# Minibinder mutations against a Nocardia prevent-host-death protein

The target is the prevent-host-death protein from Nocardia.

Target sequence: MYQVSDLAGARRREFLDEAKQSSASLRDTDGSVLVMLAAQRIAALTEAAAVTTQLFTAEAVLARTSTPTPVELGGLAWLSEFDSDDRAEALSEIRNALVLTVTSEDPTPLREALHAWVTTAAVMRDPQRRAVHTEPGVESDYVEVGEPRPSGDA

Starting binder sequence: SLFEELYKVYIEYLKENNLSEKMTPEQVEELYEAFKSLVKIIDEYNPPNPALAMRKSLKLIVKKIMK

Predicted complex (target, then binder):
Amino acid sequence: MYQVSDLAGARRREFLDEAKQSSASLRDTDGSVLVMLAAQRIAALTEAAAVTTQLFTAEAVLARTSTPTPVELGGLAWLSEFDSDDRAEALSEIRNALVLTVTSEDPTPLREALHAWVTTAAVMRDPQRRAVHTEPGVESDYVEVGEPRPSGDA
Amino acid sequence: SLFEELYKVYIEYLKENNLSEKMTPEQVEELYEAFKSLVKIIDEYNPPNPALAMRKSLKLIVKKIMK
């Protein structure tokens, strides 16, 4: 346990090193205890807590209806872009990622799972992207930019 | 580049699942447009594993297109 005065003194480096390695506790003059730890570990815990609440809300909604609105789904509103099978898969993957994120104290598994699903929902929602798939005669950008061309060395 | 890297993932995905044989030309066009959109979104988000994000998203888009 450190005191506020330790941050201005010889023990400052020790406090910072302990916080980086695991966590370091600091008692303020009003008696309150503050804890410092790596930002990544805090992010994992806070993001997991937020997503857990969103998950329980979405599951409660989906237990009541097969046609949820985005407002009802709240923070997981993007689930409304998917059918029931894909929604079930998404929720299962998010649950697994939550467990891994909390136990490892690493936000990466949860961020990767959410990013993939949110990204896919965003693409499926965009009517402009679907409208680009038009009939023959449209000057489309079919040419893959940056794709290697066959060598002429032969 | 991110586009070239993700394009390799896209091509590998097509081959692994025989999608050129299973999909109509119109469906392949829809998938390619979705791929281009995914590259932009992945570039904006800058995730730690862009290839994984692409593969997961492609799986879901193919399911939607082929239904």

All structures and binding effects described here are predicted by computation, not measured in a laboratory.

## S20F and I61L

Q: How do S20F, in a binder loop, and I61L, in helix 3, compare with the starting baseline?

A: This design comes out far ahead in the prediction and becomes the baseline. S20 has no lasting target contact, whereas F20 rests against target E147. I61 only grazes the target, while L61 settles against its V123, M124 and R129, perhaps because leucine's shape fits better. The binder also shifts, and its N49 gains a hydrogen bond to target E112. Neither mutation can be credited alone.

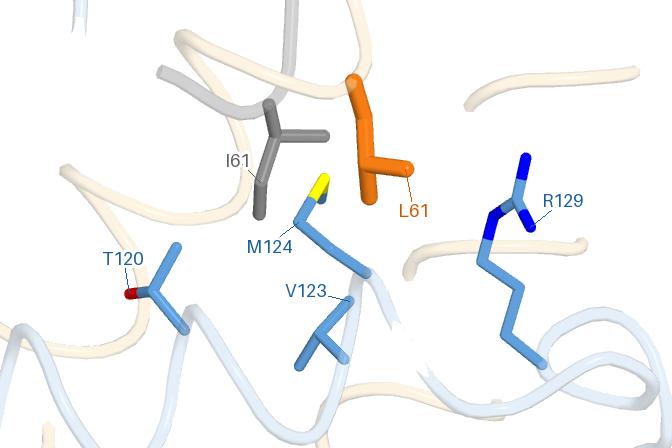
I61L, with the old side chain gray, the new one orange, and target T120, V123, M124 and R129 blue. Each close-up shows one of several predicted models, with close polar atoms joined by dashes; the description keeps to bonds found in a majority of the models.

## K56E

Q: What does K56E, a charge reversal in helix 3, do?

A: It puts the design far behind the baseline. K56 forms a salt bridge with target E93 and lies against A116 and W117. With E56, the binder cannot be placed reliably. Repulsion from E93 is a plausible cause, though there are no dependable new contacts to confirm it.

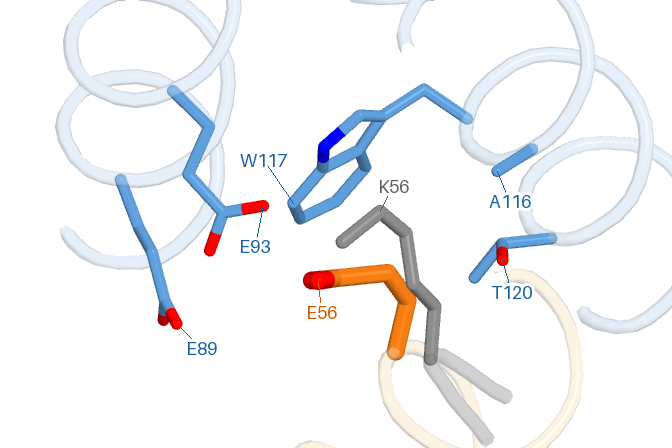
K56E with target E89, E93, A116, W117 and T120.

## E33A and N49L

Q: How does E33A in helix 2 fare together with the loop mutation N49L?

A: The pair falls far behind in the prediction. E33 brushes target R130 and V132, while A33 meets R129. L49 still touches target E112 but loses asparagine's hydrogen bond, and the binder moves. That lost bond may matter, but the two effects are not separated.

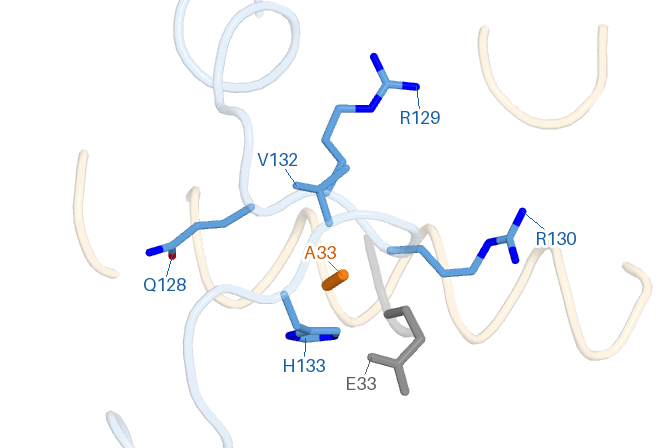
E33A with target Q128, R129, R130, V132 and H133.

## K36L

Q: What follows from K36L in helix 2?

A: The prediction is about level, so the baseline stays. Neither lysine nor leucine keeps contact with the target here, which probably explains why removing the charge matters little.

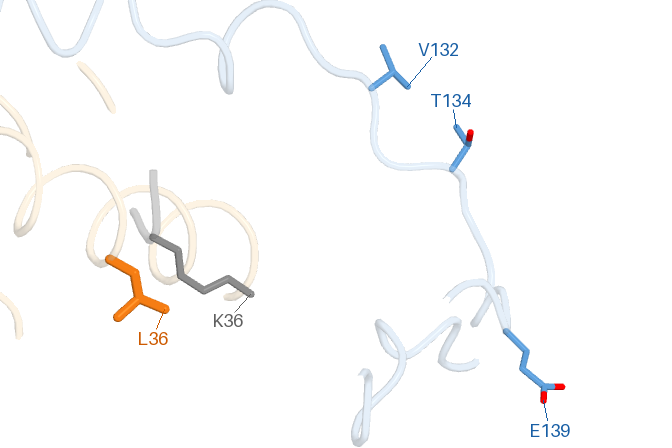
K36L with target V132, T134 and E139.

## L61R

Q: Where does L61R, in helix 3, leave the design?

A: It comes out behind the baseline. L61 sits against target V123, M124 and R129, whereas R61 lies against R130, another positive residue. Trading hydrophobic contact for neighboring like charges is the likely cost.

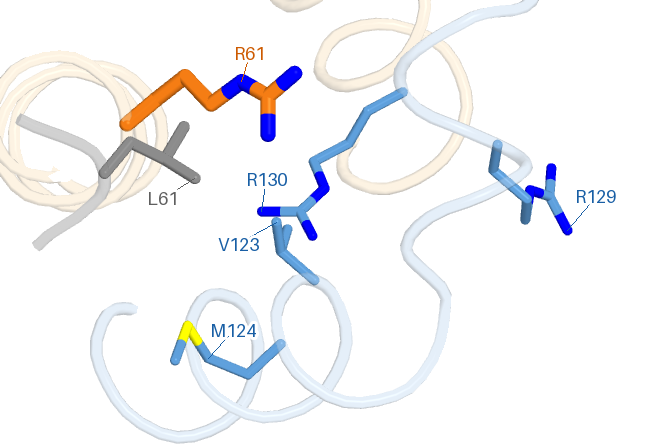
L61R with target V123, M124, R129 and R130.

## V28R

Q: How does V28R in helix 2 compare?

A: It comes out ahead in the prediction and joins S20F and I61L in the baseline. Neither V28 nor R28 consistently touches the target, so direct contacts do not explain the gain. The binder does shift, bringing its S57 against target V123, which suggests an indirect effect.

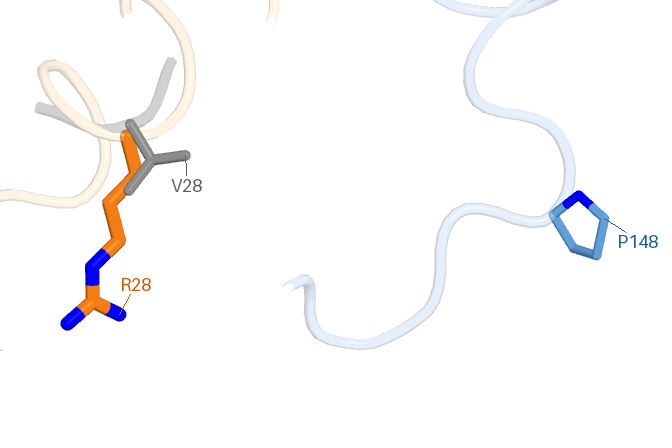
V28R with target P148.

## K56I

Q: What happens with K56I in helix 3?

A: The design lands far behind the baseline. The salt bridge to target E93 disappears, and the binder adopts a different placement, with I56 against target F82, D86, W117, T120 and M124. Together with K56E, this suggests that lysine's positive charge helps position the binder and that hydrophobic contact cannot replace it.

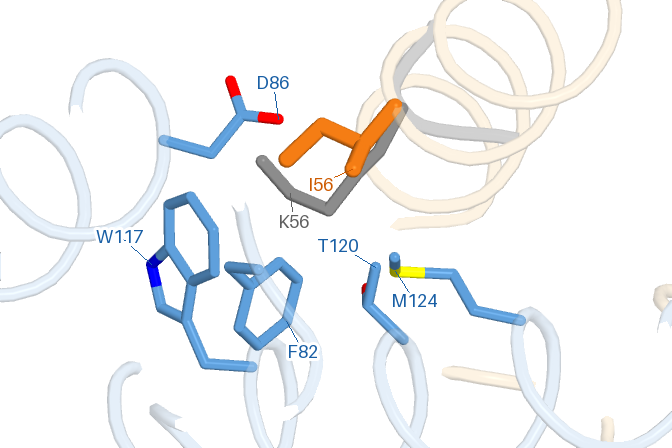
K56I with target F82, D86, W117, T120 and M124, the old binder overlaid on the new pose.

## K8M

Q: What is the effect of K8M in helix 1?

A: The prediction places it far behind. Neither residue has a persistent target partner, so local contacts leave the loss unexplained. Elsewhere, the shifted binder gains some contacts but loses those of its P48 with target R111 and its S57 with V123, along with the N49 hydrogen bond to target E112.

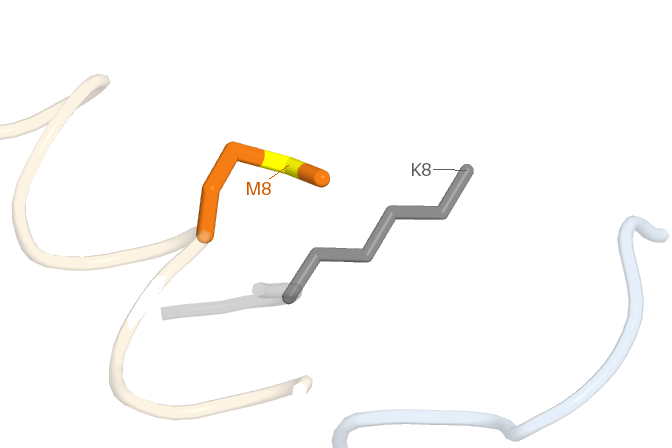
K8M, with the old binder overlaid on the new pose and no target residue near enough to draw.

## L38G and S57P

Q: How do L38G in helix 2 and S57P in helix 3 fare together?

A: They come out far behind the baseline. G38 only skims target V123, which L38 rests against. P57 touches target T120 but loses serine's hydrogen bond to it and the contact with V123. Glycine and proline both tend to destabilize helices, so either could contribute.

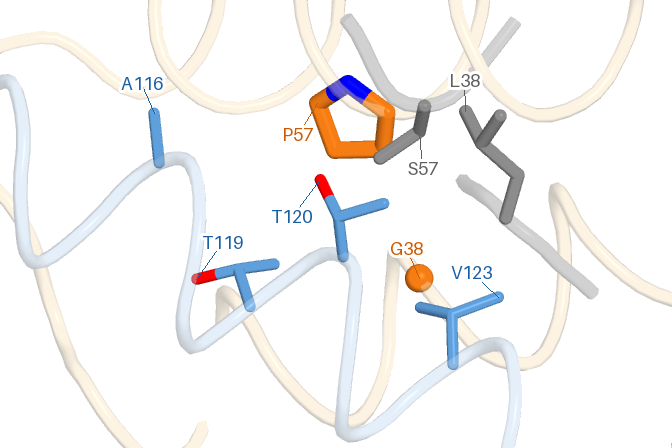
S57P and L38G with target A116, T119, T120 and V123.

## Y45F and K56I

Q: What results from combining Y45F in helix 2 with K56I in helix 3?

A: This design ends up far behind in the prediction. The binder sits differently, with position 45 moving from target V118, T119 and A122 to A122 and V123, and I56 again lacking the salt bridge to target E93. K56I alone produces a large loss, so this says little about Y45F.

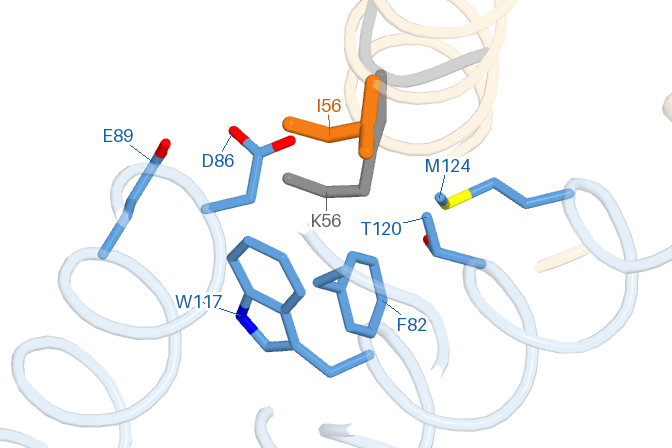
K56I with target F82, D86, E89, W117, T120 and M124, the old binder superimposed on the new pose.

## L38A

Q: Where does L38A, in helix 2, place the design?

A: It moves ahead in the prediction, and L38A is carried into the baseline. Like leucine, alanine contacts target V123, though the binder's position adjusts. A small, helix-favoring side chain may let the surfaces settle together better, but the unchanged partner offers no clear explanation.

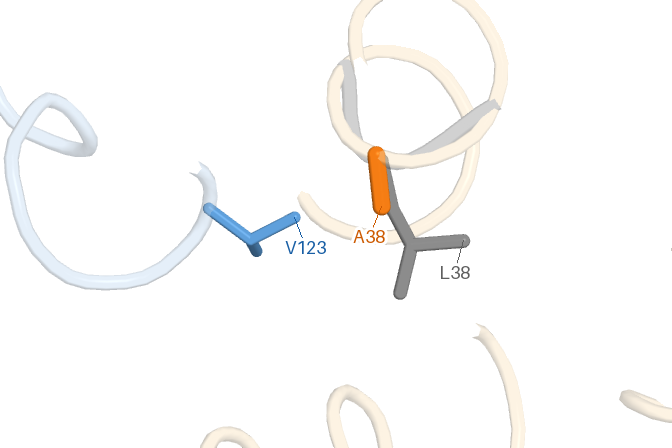
L38A with target V123, the old binder overlaid on the new pose.

## Y7F

Q: What does Y7F in helix 1 change?

A: The design comes out about even with the baseline, which keeps Y7. Tyrosine has no regular target partner here, while phenylalanine meets target V145 as the binder shifts. This added hydrophobic contact brings no evident predicted benefit.

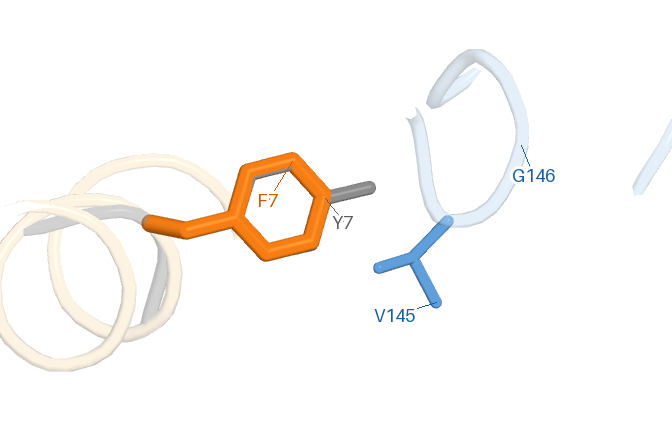
Y7F with target V145 and G146, the old binder superimposed on the new pose.

## A38W and Y45L

Q: How does the helix 2 pair A38W and Y45L compare?

A: It drops far behind in the prediction. W38 still touches target V123. Y45 lies against target V118, T119 and A122 and hydrogen-bonds to R125, whereas L45 retains only T119. The binder shifts, and its L60 leaves target M124. Tryptophan's bulk may be responsible, given alanine's advantage over leucine at 38, but neither mutation is tested alone.

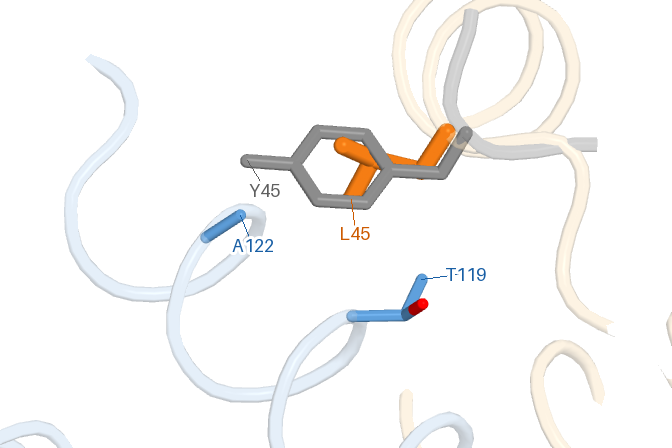
Y45L with target T119 and A122, the old binder overlaid on the new pose.

## S37Y

Q: What comes of S37Y in helix 2?

A: The result is roughly a tie, and the baseline stands. S37 makes no sustained contact, while Y37 reaches target V123 with some movement of the binder. There seems to be room for a ring here, but little reward for it.

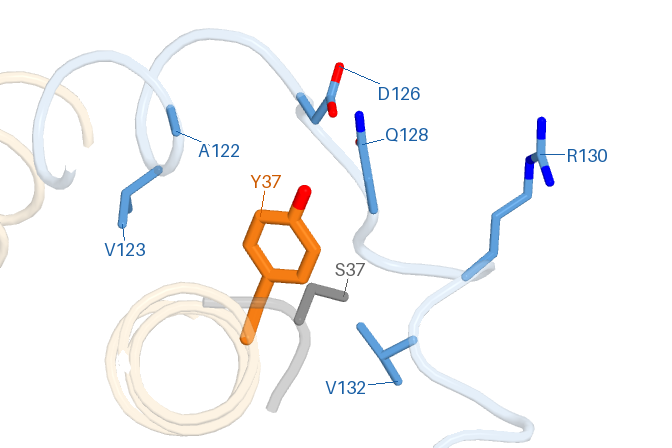
S37Y with target A122, V123, D126, Q128, R130 and V132.

## E4D and Y45I

Q: How do E4D in helix 1 and Y45I in helix 2 fare?

A: They finish about level in the prediction and are not kept. Neither acidic residue at position 4 engages the target. I45 retains target T119 but gives up V118, A122 and the R125 hydrogen bond, while binder P47 moves from target H115 to T119. Tyrosine's extra contacts may be dispensable, although the pairing could hide offsetting effects.

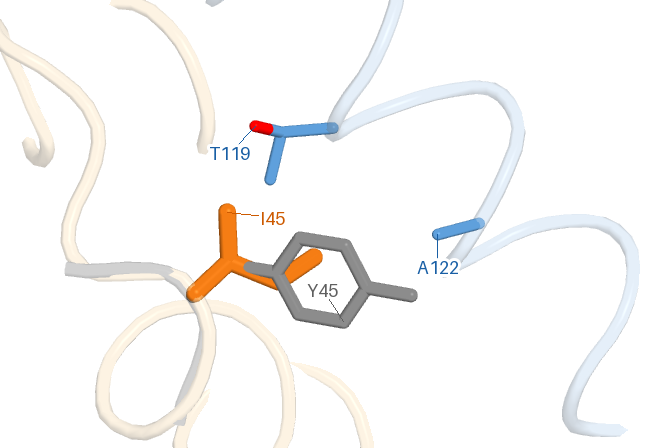
Y45I with target T119 and A122, the old binder superimposed on the new pose.

## Y7E

Q: What happens with Y7E in helix 1?

A: The prediction is essentially unchanged, so the baseline remains. The binder shifts, but neither Y7 nor E7 holds a target contact. Alongside Y7F, this suggests that position 7 contributes little to the modelled interface.

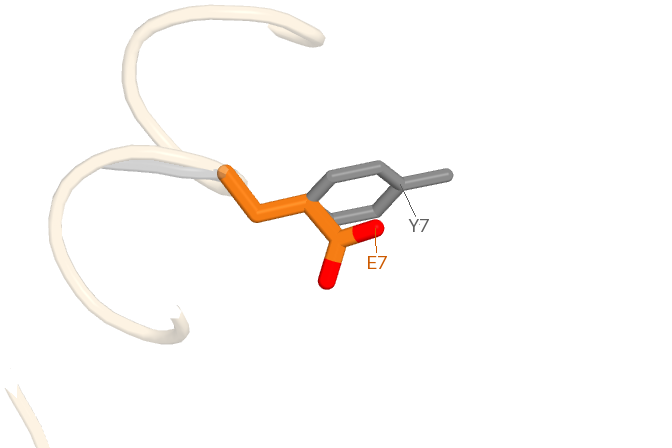
Y7E, with the old binder overlaid on the new pose and no target residue close enough to show.

## Y45Q

Q: How does Y45Q in helix 2 compare?

A: It comes out on a par with the baseline and is not adopted. In the shifted binder, Q45 keeps target T119 and loses V118, A122 and the R125 hydrogen bond. This single mutation suggests that neither the aromatic ring nor that bond is essential to predicted binding.

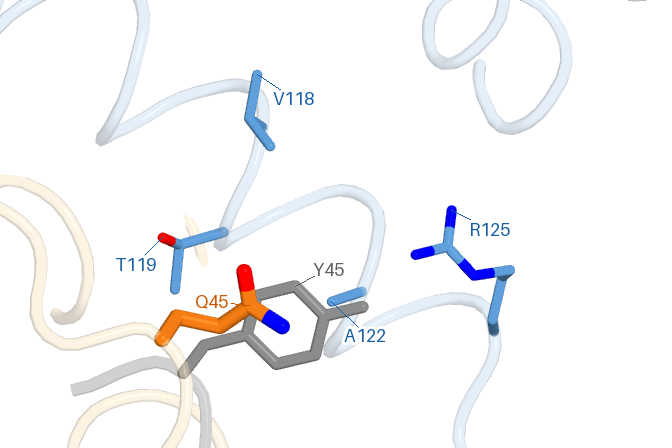
Y45Q with target V118, T119, A122 and R125.

## S20F, V28R, L38A and I61L together

The best design overall carries these four mutations. It comes out far ahead of the start in the prediction, and its interface is modelled with confidence.

Final binder sequence: SLFEELYKVYIEYLKENNLFEKMTPEQREELYEAFKSAVKIIDEYNPPNPALAMRKSLKLLVKKIMK

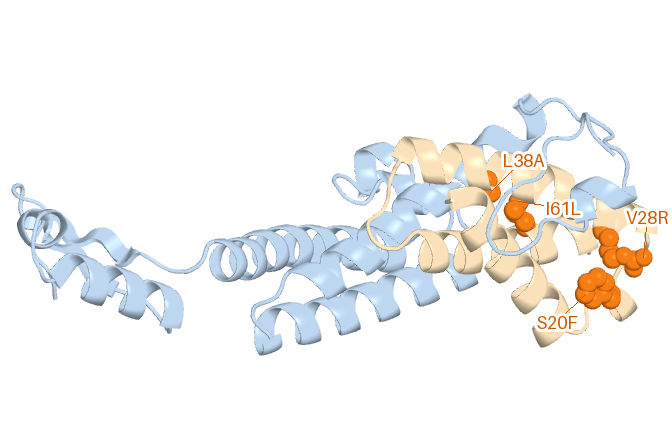
The final complex, with the target pale blue, the binder pale orange and side chains that differ from the start as orange spheres.

## What this target wants from a binder

The predictions favor positive side chains on binder helix 3 facing the target's acidic patch. K56, paired with target E93, has the strongest support, since both glutamate and isoleucine fall far behind. Binder K59 pairs with target E89, and binder K63 with D83 and D86, though neither lysine is varied.

Around target V123 and M124, the predictions favor nonpolar side chains of suitable size: alanine over leucine at binder position 38, and leucine over arginine at 61. Binder I41 and L60 add to this hydrophobic surface. Hydrogen bonds from binder N49 to target E112 and from binder S57 to target T120 look worth keeping, although both positions are changed only in paired mutations. Binder positions 7, 36, 37 and 45 tolerate at least some substitution without predicted gain.

The predictions argue against removing the positive charge at binder position 56, placing arginine at 61 near target R130, and replacing binder K8 with methionine, despite its lack of target contact. With less certainty, because the mutations come in pairs, they also disfavor glycine or tryptophan at 38 and proline at 57.